# Minibinder changes against a Saccharothrix CBM2 domain

The target is a CBM2 domain-containing protein from Saccharothrix, a type of domain known for binding polysaccharides.

Target sequence: MITLTTTAAAAPAIGSSPVPAQVECRVEHTVTDFGFGFNALLKVTNTGPDPVTGWRVEFDLSPNAVIKTTFGGRFTSSSGHIQVNAPDWLPTLAPGRYANIGFNGSKPTGTGVTASNVTLDDVPCTT

Starting binder, 67 residues: MIEEIRELLDELDDEPDPPIALVARPLRAVLEDEEDNPDDPEFMDDLKELVEVAMEYAARKQREEDD

The two are predicted to dock like this:
Amino acid sequence: MITLTTTAAAAPAIGSSPVPAQVECRVEHTVTDFGFGFNALLKVTNTGPDPVTGWRVEFDLSPNAVIKTTFGGRFTSSSGHIQVNAPDWLPTLAPGRYANIGFNGSKPTGTGVTASNVTLDDVPCTT
Amino acid sequence: MIEEIRELLDELDDEPDPPIALVARPLRAVLEDEEDNPDDPEFMDDLKELVEVAMEYAARKQREEDD
């Protein structure tokens, strides 16, 4: 007889919940380009009516840029598509609260640096 | 601890029209936004490192322009 074991893996993140279209956000970008490197600051504000707990900010970094130093969250990648998770000291963005996300790194001289397609919990932020 | 970071940023802001000053204003704005945060060591260490690297990058940029 084969024993059926219910594998209770930690619930995988299901895509966006169908219930709340309540996440709204705005992003303010400040980027300083040094040629060989850059400094970037994203201020992501929860403009929606509900708190966002365990928040996740994602964005696309210019393909030739590499992050070296980070601030404001737990970065899970350093190039390409960037994901920043809520740090222990700021687990929730109440309505009107912001996350200041900072990073600097290297890039080839003569290329630009952008952080585009910024989302908060999969919701595109306005500019 | 915040005062140490503020002093580093003051050094950045004192240079007239160099790349250093361009990075100092937005970093100071972040410090002002976060002045009410608790003294979390991770937060303070990360912000200090970000500022120090920005200072290093700006100084390098200035040397390249002086050539």

The site is a face of strands that includes the target's N39, L41, T69, F71, R97, Y98 and N104, bordered by loops bearing F34, F36 and W89. The binder covers it with helices 2 and 3 and the loop between them.

All structures and effects are computed by comparing modelled interfaces, and none is measured. Each step is judged against the reference, the best design up to that point.

## 1. N37S/L50I

N37S/L50I ranks far lower than the starting design. The binder's loop residue N37 originally rests against target W89, while L50 in helix 3 covers target F71, G102 and F103. Isoleucine's branching near the backbone may fit that surface poorly, but the variant has no reliable modelled placement from which to read contacts.

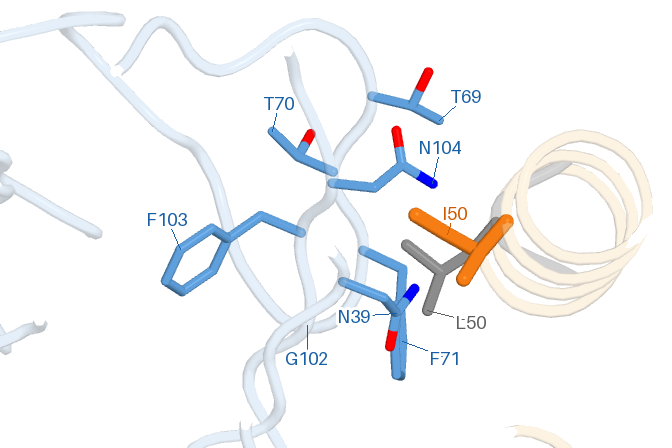
L50I near target F71, G102 and F103, with the old side chain gray, the new one orange and target residues blue. The close-ups each come from a single predicted structure, whose polar contacts are dashed; the text goes by what most predictions agree on, which may be fewer bonds.

## 2. P26Q/E49A

P26Q/E49A gives a large predicted loss. In the reference, P26 of helix 2 meets target T30, and E49 of helix 3 meets target T69. Replacing a rigid ring and shortening a side chain could disturb either contact, though the variant's placement is too uncertain to tell.

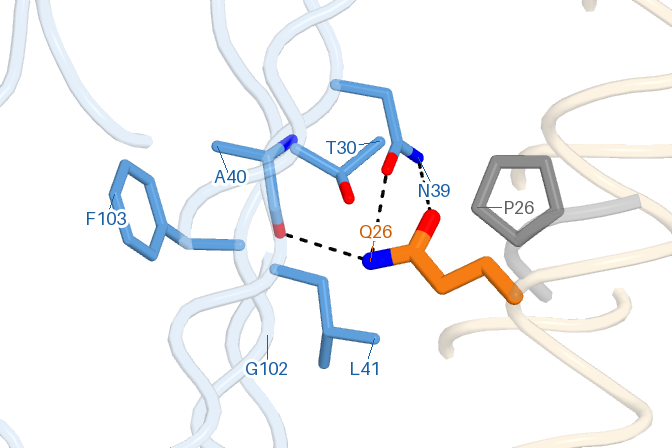
P26Q with target T30, N39 and L41.

## 3. L47M/K61R

Predicted binding is much weaker with L47M/K61R. In helix 3, L47 lies against target F71 and K61 against target F34. Both changes preserve the general chemistry, yet no dependable complex emerges, which may reflect sensitivity to side-chain shape.

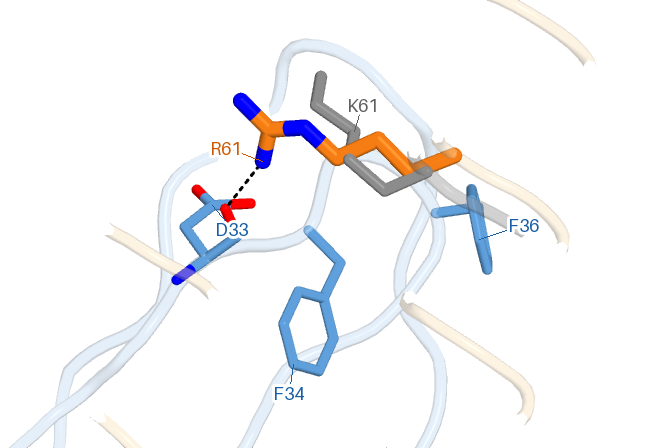
K61R with target D33, F34 and F36.

## 4. L22F/L47N

L22F/L47N is computed to be strongly unfavorable. L22 in helix 2 only grazes target T32, whereas L47 gives target F71 a nonpolar partner. Asparagine is probably a poor substitute there, but the binding geometry is unresolved and the added bulk of F22 could also contribute.

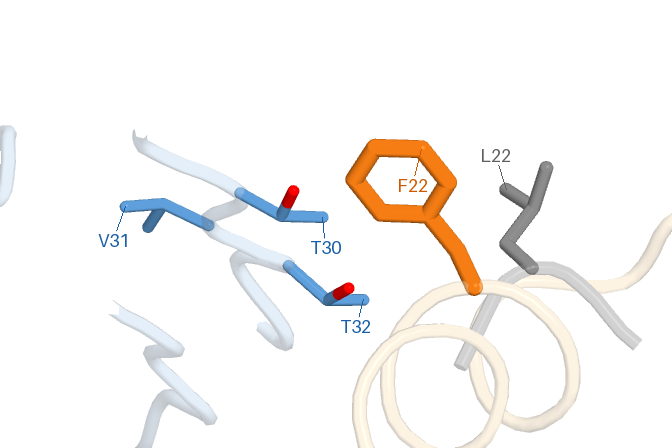
L22F, laid onto the earlier design's pose, with target T30, V31 and T32.

## 5. L22I/Y57R

L22I/Y57R is predicted to impair binding severely and yields no trustworthy pose. Binder Y57, in helix 3, originally spans target F34, F36, G37 and G105. A flexible, charged arginine plausibly suits this aromatic patch less than a ring does, although the change at the marginal L22 is not tested separately.

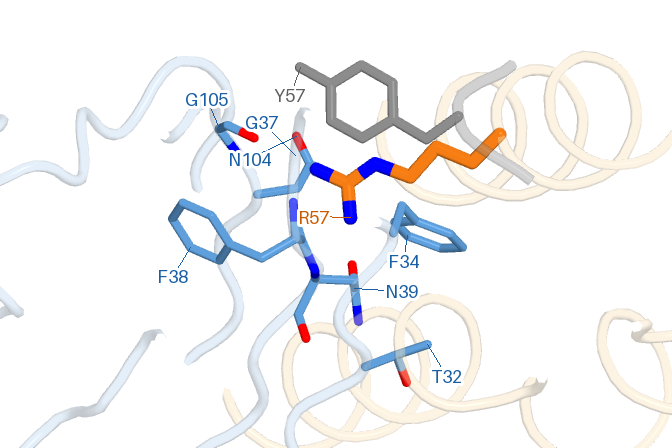
Y57R, laid onto the earlier design's pose, with target F34, G37 and G105.

## 6. N37G/D46N

A large predicted loss follows N37G/D46N. Glycine removes the side chain that meets target W89, and asparagine neutralizes D46, a helix 3 neighbor of target F71. The variant cannot be placed with confidence, so the cause remains open.

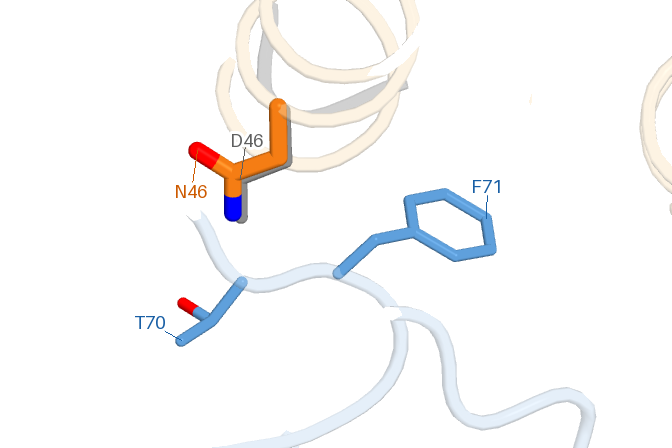
D46N with target T70 and F71.

## 7. D40L/L47I

D40L/L47I ranks far below the reference, again without a settled pose. The binder's D40 sits in the loop beside target W89, and L47 beside target F71. Nonpolar replacements might seem suited to these rings, but D40 may help shape the loop, and isoleucine may not reproduce leucine's fit.

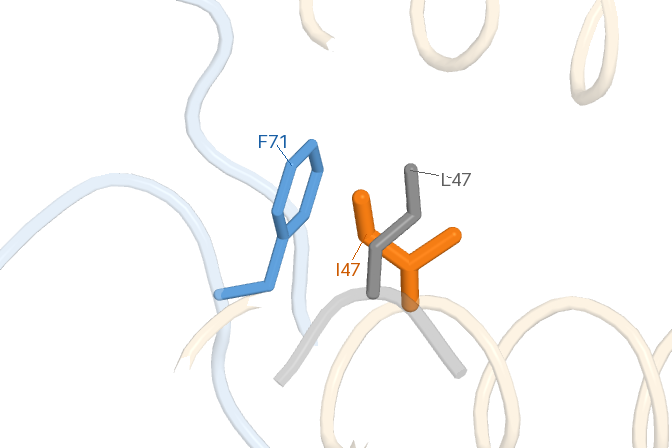
L47I with target F71.

## 8. P19K/L50H

P19K/L50H is predicted to improve binding and becomes the reference. Like leucine, H50 contacts target F71 and F103 and makes a backbone hydrogen bond with N104, but it adds hydrogen bonds to target N39, T69 and N104. A ring that both packs and hydrogen-bonds appears well matched to this partly polar surface, though the two changes are not separated.

In helix 2, K19 gives up proline's contact with target F34 and only brushes T32, while binder I20 now reaches F34. Binder L27 shifts from target L41 to F71, and binder D33 loses its salt bridge to target K43.

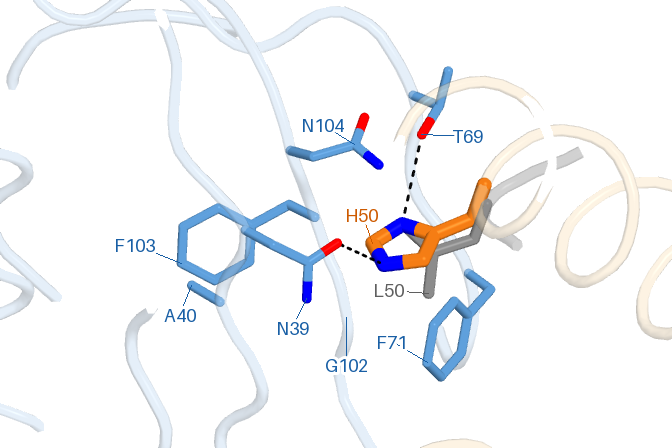
L50H with target N39, T69, F71 and N104.

## 9. L47Y/R60W

With L47Y/R60W, predicted binding is far weaker. The new helix 3 rings keep the old partners, Y47 against target F71 and W60 against target F36. However, binder E34, V53 and E64 lose contact with target W89, K68 and F36, respectively, suggesting that the extra bulk unsettles the surrounding fit.

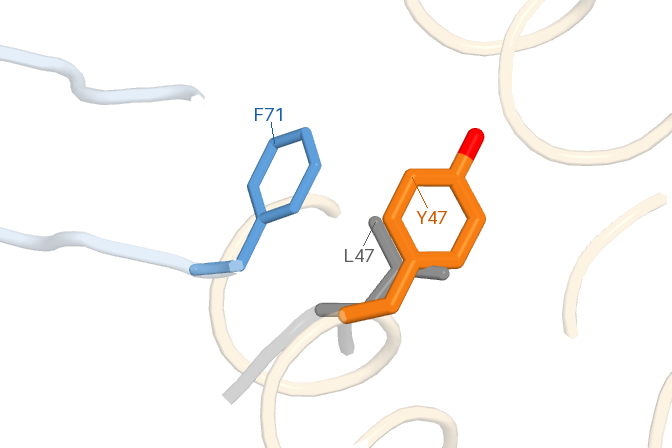
L47Y with target F71.

## 10. F43M/V53F

F43M/V53F ranks lower. Both helix 3 residues retain their partners and reach further, M43 to target G72 and F53 to target G105. Meanwhile, binder E34 loses its contact with target W89, its salt bridge to R97 and its hydrogen bond to N100, which may offset the added packing.

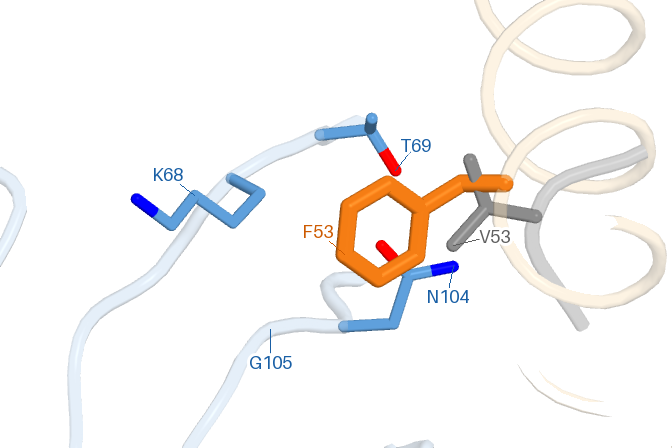
V53F with target K68, T69, N104 and G105.

## 11. L47W/E49D

L47W/E49D produces a large predicted loss. W47 still meets target F71, but the shorter D49 hardly reaches target T69. Binder I20 leaves target F34 as V23 arrives there, and binder E34 and D40 lose their interactions with target W89. Either change could be shifting the binder.

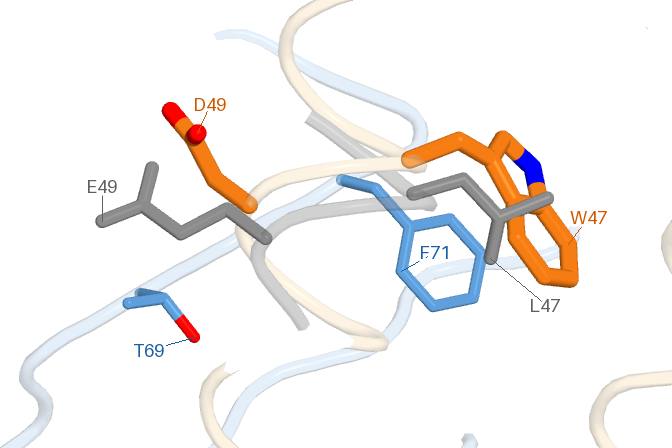
L47W/E49D with target T69 and F71.

## 12. L27F/E34F

L27F/E34F is computed to be highly unfavorable, with no reliable placement. L27 in helix 2 adjoins target F71, and the loop's E34 engages target W89, R97 and N100. Phenylalanine cannot supply glutamate's salt bridge or hydrogen bond, and a ring at binder position 27 may crowd F71.

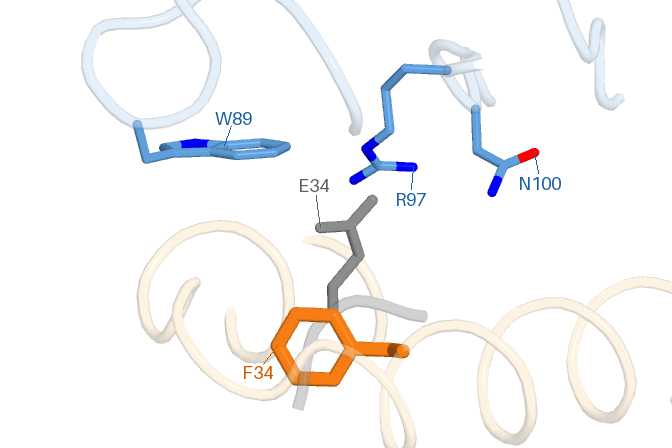
E34F with target W89, R97 and N100.

## 13. N37G/M44L

N37G/M44L ranks higher and is carried forward. N37 makes only slight contact with target W89 in the reference, and neither G37 nor either helix 3 residue at position 44 touches the target steadily. Binder D33 loses its hydrogen bond to target N100, and binder E34 releases W89 and R97.

The contacts do not explain the gain, which may arise from the binder's loop shape or internal packing. N37G also appears in step 6, so its effect may depend on the accompanying changes.

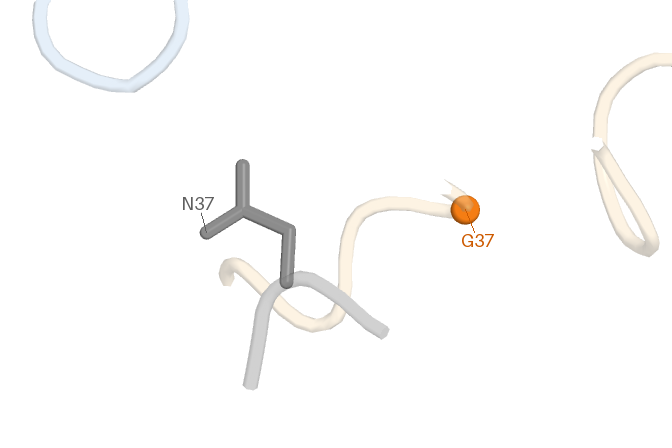
N37G, with the old binder laid onto the new pose and no target residue close enough to be drawn.

## 14. F43L/A58Y

F43L/A58Y is predicted to impair binding. In helix 3, L43 keeps target W89 and adds F71, while Y58 leans on target F34, which alanine scarcely reaches. Binder D40 and E42 also gain interactions with W89. These added contacts leave the loss unexplained.

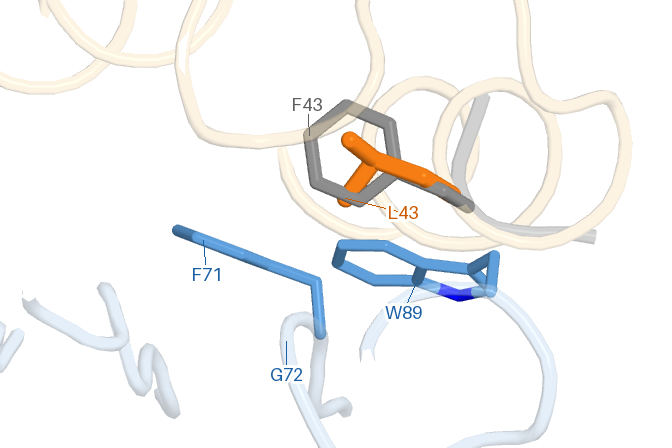
F43L with target F71, G72 and W89.

## 15. D36Y/L47S

Predicted binding falls sharply with D36Y/L47S. In the binder's loop, Y36 trades aspartate's salt bridge with target R97 for contact with L90 and hydrogen bonds to R97 and the Y98 backbone. The small, polar S47 nearly loses target F71. The new loop contacts apparently cannot compensate for the lost charge pair, the reduced nonpolar cover, or both.

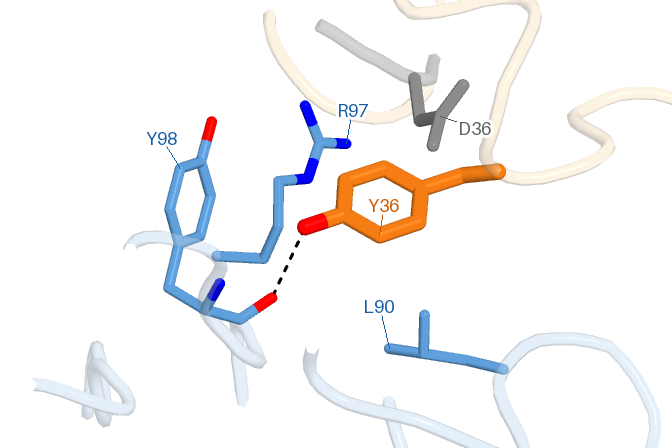
D36Y with target L90, R97 and Y98.

## 16. A54M/Y57F

A54M/Y57F brings a large predicted gain and becomes the reference. In helix 3, A54 only skims target F34, N39 and N104, whereas M54 settles against them, probably filling a gap. F57 gives up tyrosine's hydrogen bond to the target G105 backbone, but keeps contact with F34, F36 and G105 and adds N104.

Binder K19 also reaches target F34, while V53 leaves N104. Fuller nonpolar packing around F34 is a plausible cause, with the credit belonging to the pair.

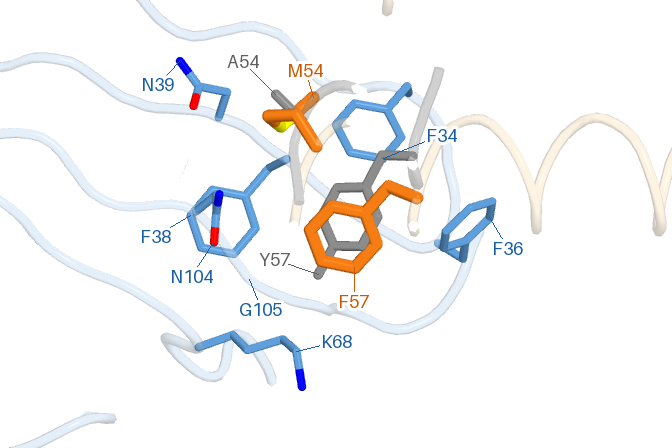
A54M/Y57F with target F34, F36, N39 and N104.

## 17. E34D/R60H

E34D/R60H ranks about level with the reference and is not adopted. Neither E34 nor D34 in the binder's loop holds a steady target contact. H60 meets target F36 as arginine does, and binder E64's loss of that contact has little apparent cost.

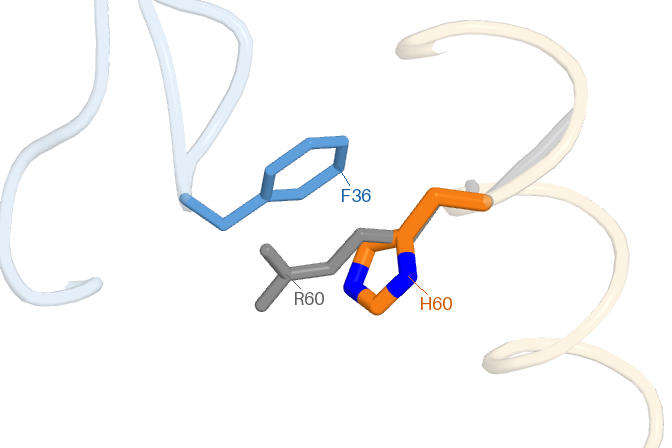
R60H with target F36.

## The final design

The best design comes from step 16 and carries P19K/N37G/M44L/L50H/A54M/Y57F. It ranks far higher than the start, and its interface is predicted with confidence.

Final sequence: MIEEIRELLDELDDEPDPKIALVARPLRAVLEDEEDGPDDPEFLDDLKEHVEVMMEFAARKQREEDD

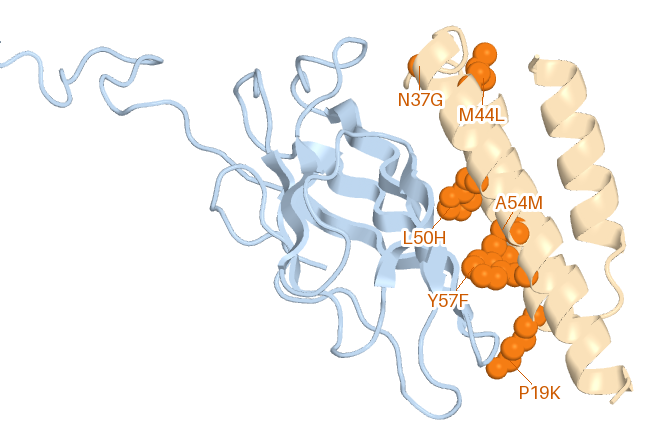
The final complex, with the target pale blue, the binder pale orange and side chains that differ from the start as orange spheres.

## What the predictions favor

The predictions favor a helix 3 that matches the target's alternating polar and aromatic surface. Binder position 50 suits histidine, which hydrogen-bonds to target N39, T69 and N104 while contacting F71. Positions 54 and 57 suit a long nonpolar side chain and an aromatic ring around target F34 and F36, supported by binder K19, I20 and K61.

Target F71 is covered by the binder's aliphatic L27, V30 and L47. Leucine is the safest choice at 47, since every replacement ranks far lower, although always alongside another change. Binder F43 meets target W89, and the acidic D33 and D36 supply polar contacts to target R97, Y98 and N100.

Changes to approach with caution, all seen only in pairs, include arginine at binder position 57 and aromatic rings at 27, 34, 36, 53 or 58. Extra bulk and extra contacts do not by themselves strengthen predicted binding.